User: Which surface of ribosome-binding factor A does this nanobody cover?

Target: MTQSKRQIKFGKQIQKDLSEIFQKDPRHFFGNSLVTVTGVEMSPDLSFAKTYLSVFPIKDAEEVFYRLDDRKSEVRKLLGNKIGKQVRIIPELAFFHDDTEERASHMDRLIDSLDIPPAEENDEDE

Starting nanobody: QVQLQESGGGLVQAGGSLRLSCAASGSLRYSYMAGWYRQAPGKQREFVAISINDATYYAGSVKGRFTISRDNAKNTVYLQMNSLEPEDTAVYYCNVRDWRGEYWGQGTQVTVSA

Predicted structure:
Amino acid sequence: MTQSKRQIKFGKQIQKDLSEIFQKDPRHFFGNSLVTVTGVEMSPDLSFAKTYLSVFPIKDAEEVFYRLDDRKSEVRKLLGNKIGKQVRIIPELAFFHDDTEERASHMDRLIDSLDIPPAEENDEDE
Amino acid sequence: QVQLQESGGGLVQAGGSLRLSCAASGSLRYSYMAGWYRQAPGKQREFVAISINDATYYAGSVKGRFTISRDNAKNTVYLQMNSLEPEDTAVYYCNVRDWRGEYWGQGTQVTVSA
């Protein structure tokens, strides 16, 4: 699925806002792991956001996603506090592992990758 | 790995209803996106509906007629299809994406006769 300009712009805003939220208390959200929000892809109606995270060390990824799942309502509430006056609805959040650094060693292209998620469910009718 | 099994497809007359089910098994333990896609003969697979937490999104061609829902206790995703039209004839596929990756079912045939 090709994302519209509005989806892309809002996704970048959400990425920035989530990064700021996480940076205020990274141990709470991630434990001792280093985690980066590497991308956000919005639905066309902006009602949900696919949020991609890289995790170091990569062996800790499962624990990180478990902690985030337990805290997903808190993260969305904090996001709502930051953007609630700017939007009609606060998007639902889903968190996905981005292992792009591992795949990048296989020559894959990092467009970012708004174009990398499987198109059949995520970006275009081109 | 997560395994998905669709059921509930079949033959129905135009104007009728069907409810598709997608049971997930295996190691699906975290929040996930769930959705339905369909593919008619000779066409590309197309998006139908997605559910994530409390949000849903529908393709324009099915909005108002189809409803996605899920029962997390049973790891089951549903697609209620009302006011079916011959153009809805397709193989319907369940799709789940969790933090590790993306999973597809084998599909269930829906045929809507005039």
């Amino acid at each position: 699925m090709t994302q519209s300009k509005r989806q892309i712009k809002f996704g970048k805003q959400i990425q920035k806002d989530l990064s700021e939220i996480f940076q205020k208390d990274p141990r709470h959200f991630f434990g001792n792991s280093l985690v980066t929000v590497t991308g956000v892809e919005m639905s066309p109606d902006l009602s949900f956001a696919k949020t991609y995270l890289s995790v170091f060390p990569i062996k800790d990824a499962e624990e990180v996603f478990y902690r985030l799942d337990d805290r997903k309502s808190e993260v969305r509430k904090l996001l709502g506090n930051k953007i609630g006056k700017q939007v009609r609805i606060i998007p639902e959040l889903a968190f996905f592992h981005d292992d792009t650094e591992e795949r990048a060693s296989h020559m894959d292209r990092l467009i970012d990758s708004l174009d990398i998620p499987p198109a059949e469910e995520n970006d275009e009718d081109e | 790995q997560v395994q998905l099994q669709e059921s509930g497809g079949g033959l129905v007359q135009a104007g009728g209803s069907l409810r598709l089910s997608c049971a997930a098994s295996g190691s699906l333990r975290y929040s996930y996106m769930a959705g339905w896609y369909r593919q008619a003969p000779g066409k590309q697979r197309e998006f139908v509906a997605i559910s994530i937490n409390d949000a849903t999104y529908y393709a324009g061609s099915v909005k108002g007629r189809f409803t996605i829902s899920r029962d997390n206790a049973k790891n089951t995703v549903y697609l209620q299809m009302n006011s079916l039209e011959p153009e809805d004839t397709a193989v319907y596929y369940c799709n789940v994406r969790d933090w590790r990756g993306e999973y597809w079912g084998q599909g269930t045939q829906v045929t809507v006769s005039a």

Advisor: It covers a patch of strands bearing target F48, K50, A94 and F96, a neighbouring helical stretch bearing E62, F65, D69 and K72, and a loop at D45. Numbering is sequential along each chain, not an antibody scheme. All structures and binding outcomes here are computed predictions, not measurements.

User: What does Y57R+D98V do to the starting design?

Advisor: It is predicted to bind worse. Binder Y57, in CDR2, rests against target P44, D45 and F48, while binder D98, in CDR3, only grazes target F96. The variant cannot be placed reliably, so lost aromatic packing is only a possible cause. The start remains the current lead.

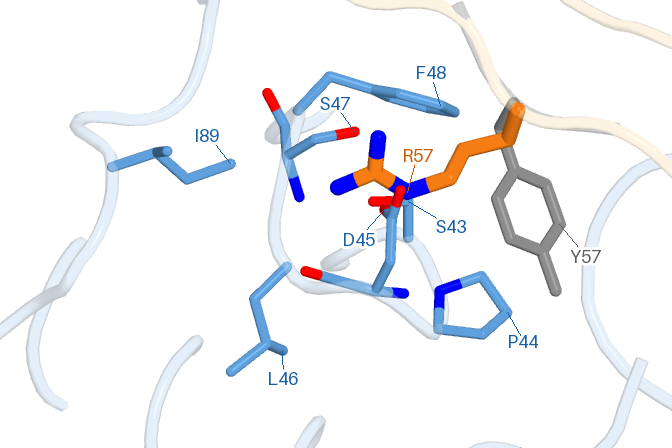
Y57R overlaid on the earlier pose near target P44, D45 and F48, with the old side chain gray, the new one orange and target residues blue. These views use one predicted model apiece and draw its polar contacts as dashes; the discussion ignores those that don't recur across predictions.

User: What about S31R+W99H?

Advisor: Predicted binding is weaker. Binder S31, in CDR1, hydrogen-bonds to target D69 and K72, and binder W99 lies against target A61, E62, F65 and H97. No dependable pose emerges. Arginine may crowd its site, or histidine may cover too little surface.

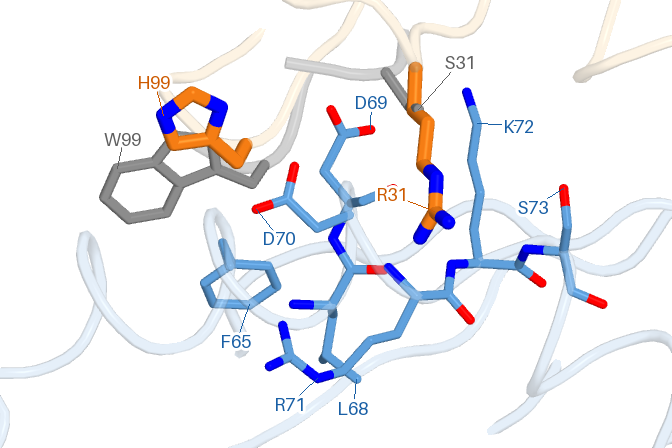
S31R+W99H overlaid on the earlier pose, with target F65, D69 and K72.

User: And D98V+E102R?

Advisor: This pair is predicted to impair binding. It removes two acids from CDR3, though binder D98 hardly reaches the target and E102 has no lasting contact. The new placement is uncertain, and the contacts do not explain the loss.

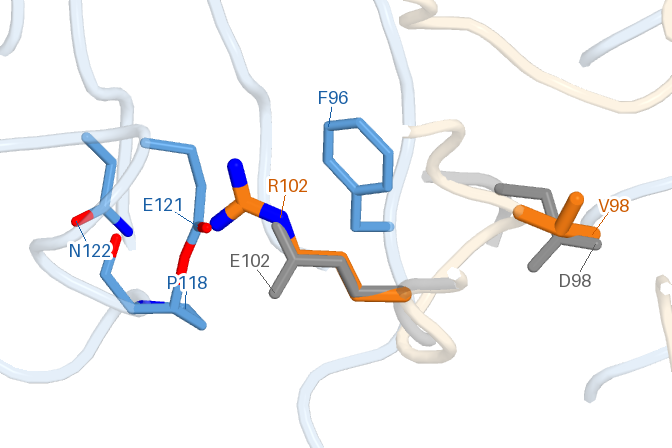
D98V+E102R overlaid on the earlier pose, with target F96, P118 and E121.

User: How does R29M fare?

Advisor: The design is predicted to bind worse. Binder R29 only brushes target D69, and the methionine variant has no trustworthy pose. A positive charge may be useful near this acidic helix even without close contact.

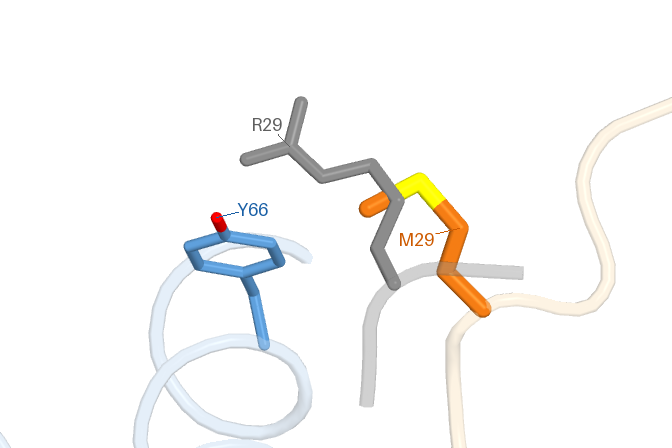
R29M beside target Y66.

User: What happens with N53D+R97Y?

Advisor: Predicted binding weakens. Binder N53 hydrogen-bonds to target K72, E92 and the L93 backbone, while binder R97 bonds to target Y52 and leans on F96. The new contacts are unresolved. Aspartate might repel target E92, but its effect cannot be separated from the tyrosine's.

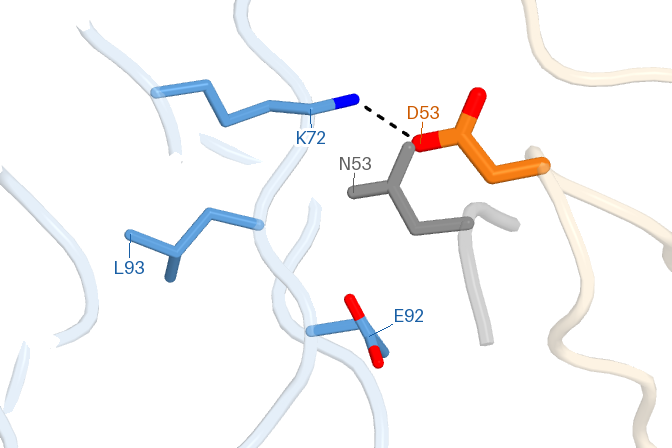
N53D with target K72, E92 and L93.

User: And S31Q+Y57W?

Advisor: It is predicted to bind worse. Both side chains grow, which may disturb the serine's bonds to target D69 and K72 or the tyrosine's fit against target P44, D45 and F48. There is no reliable pose to show which.

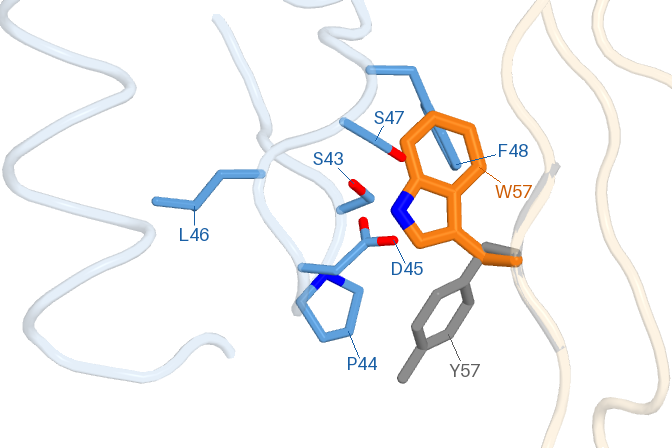
Y57W overlaid on the earlier pose, near target P44, D45 and F48.

User: What does N53G+Y57Q do?

Advisor: It is predicted to improve binding and becomes the current lead. Binder G53 gives up the asparagine's hydrogen bonds and just skims target E92. Binder Q57 still meets target P44 but no longer D45 or F48. These lost contacts do not explain the gain, although glycine might let CDR2 settle more comfortably.

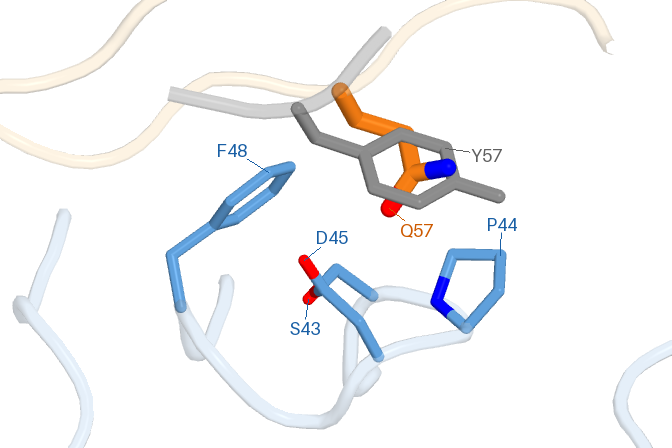
Y57Q beside target P44, D45 and F48.

User: What about R97Q on that design?

Advisor: Predicted binding is weaker, so R97 stays. Glutamine keeps the arginine's packing against target F96 and adds a hydrogen bond to target K50, while binder R100 gains a salt bridge to target E62. The contacts look favorable and leave the decline unexplained.

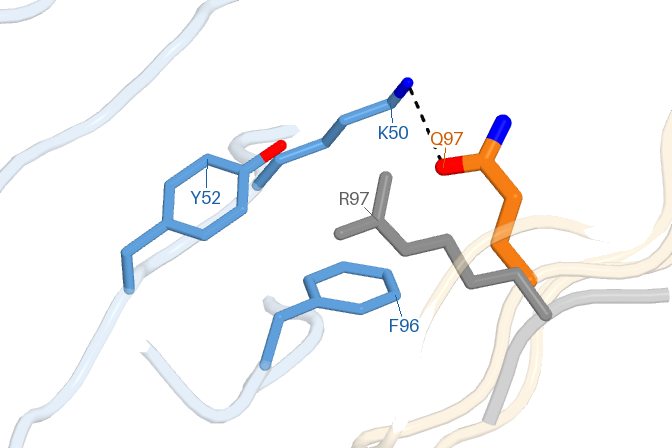
R97Q with target K50, Y52 and F96.

User: How does S31V+Y32Q+Q57K compare?

Advisor: This design is predicted to bind better and becomes the current lead. Binder V31 loses the serine's bonds to target D69 and K72, but binder Q32 takes over both partners, where tyrosine had no steady contact. It also lies along target A94, F95 and F96 and bonds to the F95 backbone. Binder K57 trades contact with target P44 for a salt bridge to D45.

The pose shifts, bringing binder R29 and Y30 onto target D70 and lifting binder I50 off target F48. Glutamine spanning helix and strand is a plausible benefit, but the three substitutions share the credit.

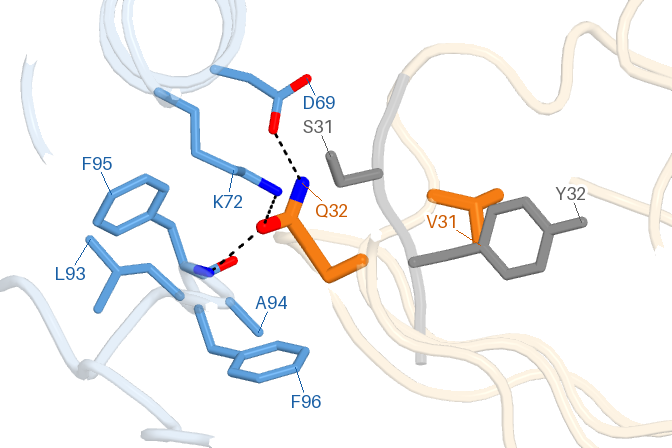
S31V+Y32Q with target D69, K72, A94, F95 and F96.

User: And W99H+R100H?

Advisor: The pair is predicted to impair binding. Binder H99 keeps the tryptophan's contact with target F65 and its backbone bond to H97, and adds bonds to target D69 and F95, but leaves A61 and E62. Binder H100 rests on target F65 and H97 in place of the arginine's salt bridge to E62. The nanobody also moves and releases target D70. These losses may outweigh the new bonds.

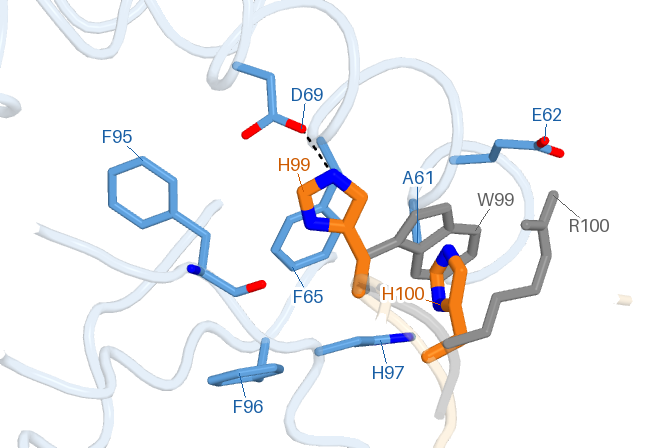
W99H+R100H with target E62, F65, D69 and H97.

User: What does Q32L do?

Advisor: Predicted binding is far weaker, and no convincing pose remains. Leucine is similar in size to glutamine, but its side chain cannot hydrogen-bond to target D69, K72 or the F95 backbone. As a lone substitution, it suggests that this site needs the polar amide.

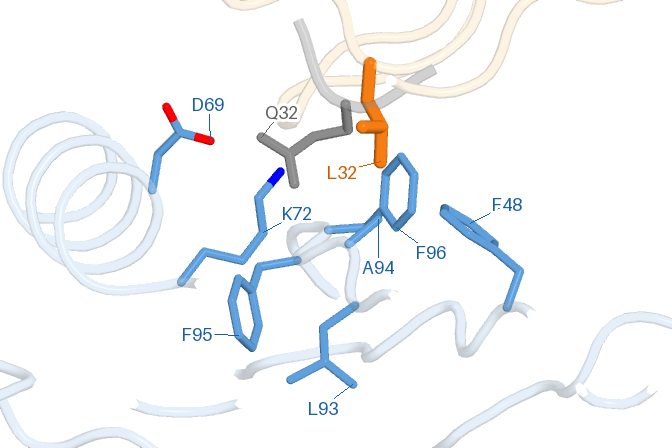
Q32L among target D69, K72, F95 and F96.

User: What about R29Y+Y30N?

Advisor: It is predicted to bind much worse. In the current lead, binder R29 forms a salt bridge with target D70, and binder Y30 bonds to that acid while lying on target Y66 and D69. In the shifted pose, the new tyrosine meets target E62 and Y66, and the asparagine meets target D69 and the F65 backbone. Neither holds D70, a likely cost.

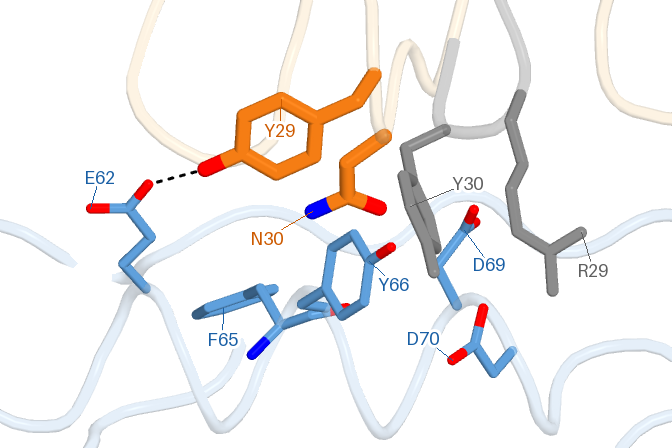
R29Y+Y30N with target E62, Y66, D69 and D70.

User: And M33I+T56A?

Advisor: Predicted binding is stronger, making this the current lead. Binder I33 keeps the methionine's contacts with target K50 and F96 and exchanges F48 for A94. As the pose adjusts, binder I50 regains target F48 and binder I52 meets target E92, while binder D54 moves away from that like charge. Binder Y30 loses its packing on target D70.

The branched isoleucine may fit the strands more snugly. Binder position 56 has no steady contact before or after, though an indirect contribution is possible.

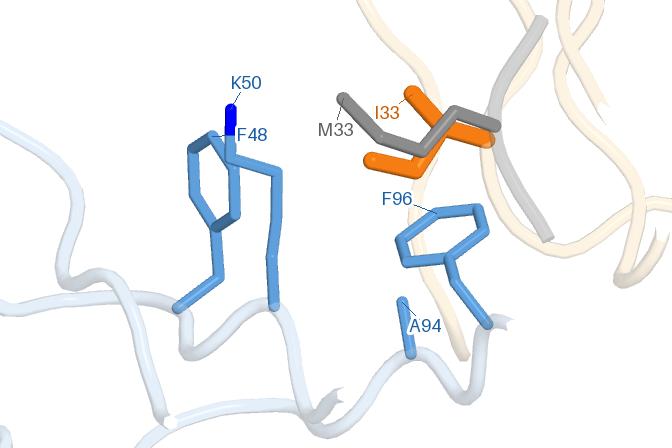
M33I against target F48, K50, A94 and F96.

User: How does I33P+G53Y+R100P fare?

Advisor: The design is predicted to bind far worse, and its placement is unclear. The prolines replace a side chain packed against target K50, A94 and F96 and another paired with target E62, and they may distort their loops. Tyrosine adds bulk near target E92. Any of these could be responsible.

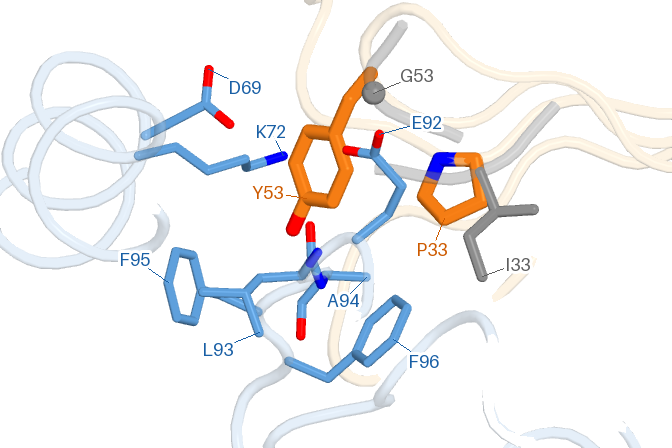
I33P+G53Y overlaid on the earlier pose, with target E92, A94 and F96.

User: What about R97E?

Advisor: It is predicted to improve binding and joins the current lead. Binder R97 sat close to the likewise positive target K50. Glutamate forms a salt bridge there and still rests on target F96, and the pose shifts so that binder K57 reaches target F48. Since neutral glutamine fared worse in an earlier design, the opposite charge probably matters more than simply removing arginine.

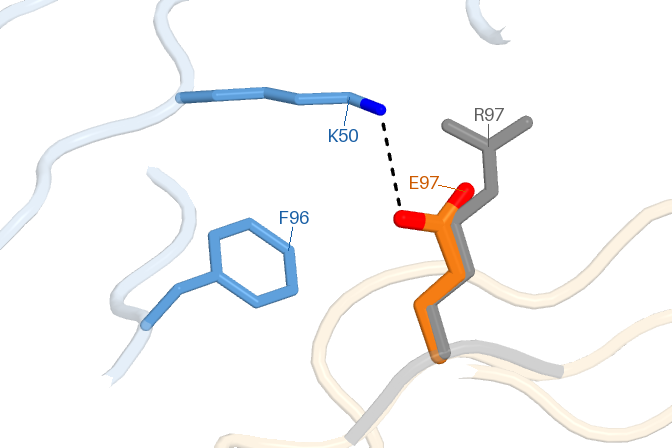
R97E with target K50 and F96, the old binder overlaid on the new pose.

User: And I33D+E102P?

Advisor: Predicted binding is much weaker. Binder D33 gains a salt bridge to target K50 but loses the isoleucine's packing, and the shifted nanobody loses contacts with target D70 and E92. A charge probably suits the nonpolar surface at target A94 and F96 poorly. Binder position 102 has no steady contact either way, though proline could reshape CDR3.

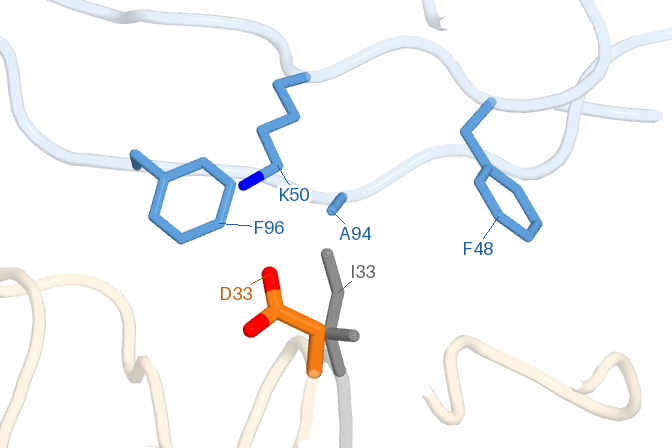
I33D near target K50, A94 and F96.

User: What happens with Q32F+I52K+N95L?

Advisor: Together they are predicted to impair binding greatly. Phenylalanine cannot make the glutamine's hydrogen bonds, and lysine puts a charge where binder I52 lay against target F48 and E92. Binder N95 had no lasting contact. Without a credible pose the cause is uncertain, but the result agrees with Q32L.

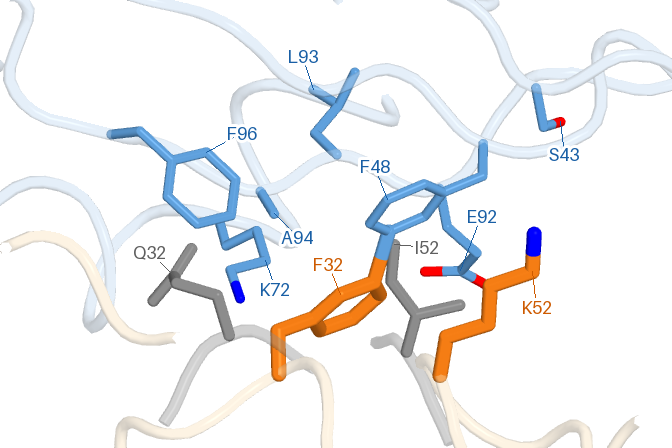
Q32F+I52K with target F48, K72, E92 and F96.

User: And Q32Y+G53S?

Advisor: This design is predicted to bind far worse. Binder Y32 touches only target A94, losing the bonds to D69, K72 and F95, while binder S53 grazes target E92 as glycine did. The pose moves, with binder Y30 releasing target D70 and binder I33 replacing I50 on target F48. Losing glutamine is the likelier cause, though it is not isolated here.

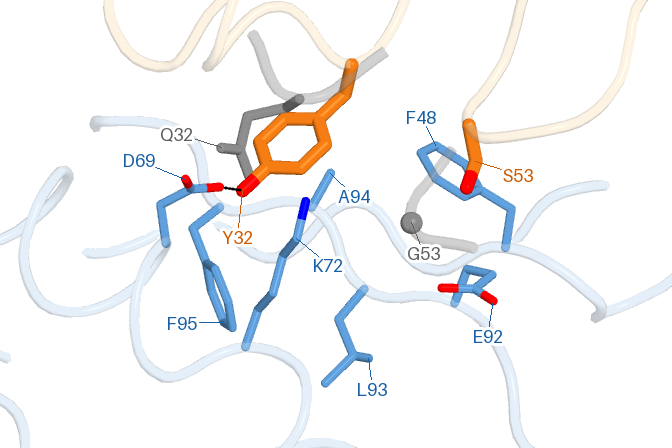
Q32Y+G53S with target D69, K72, E92 and A94.

User: Which design is best overall?

Advisor: The one carrying S31V+Y32Q+M33I+N53G+T56A+Y57K+R97E. It is predicted to bind far better than the start, with a confidently modelled interface.

Its sequence: QVQLQESGGGLVQAGGSLRLSCAASGSLRYVQIAGWYRQAPGKQREFVAISIGDAAKYAGSVKGRFTISRDNAKNTVYLQMNSLEPEDTAVYYCNVEDWRGEYWGQGTQVTVSA

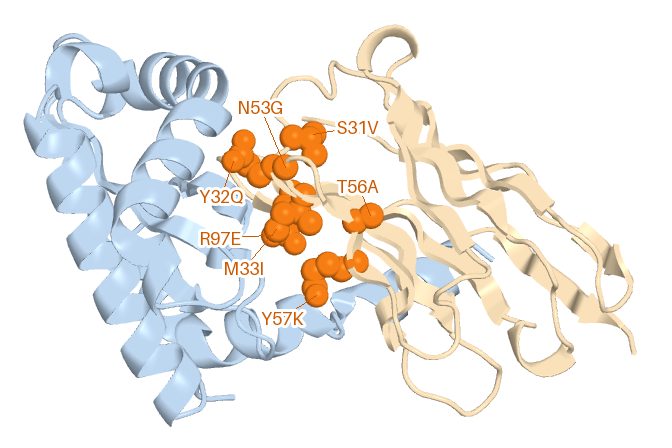
The whole final complex, with the target pale blue, the binder pale orange and side chains that differ from the start as orange spheres.

User: What does this target want from a binder?

Advisor: The predictions favor glutamine at binder position 32, bonding to target D69, K72 and the F95 backbone. Around it they favor nonpolar packing: binder I33 on target A94 and F96, binder I50 and I52 on target F48, and the broad ring of binder W99 on target F65 and its neighbours. Complementary charges complete the interface, pairing binder E97 with target K50, binder K57 with target D45, and binder R29 with target D70, which binder Y30 also hydrogen-bonds.

They disfavor leucine or aromatic rings at binder position 32 and a positive charge facing target K50. With less certainty, because those substitutions came in groups, they also argue against aspartate or proline at binder position 33, shrinking W99, enlarging G53, and giving up the hold on target D70.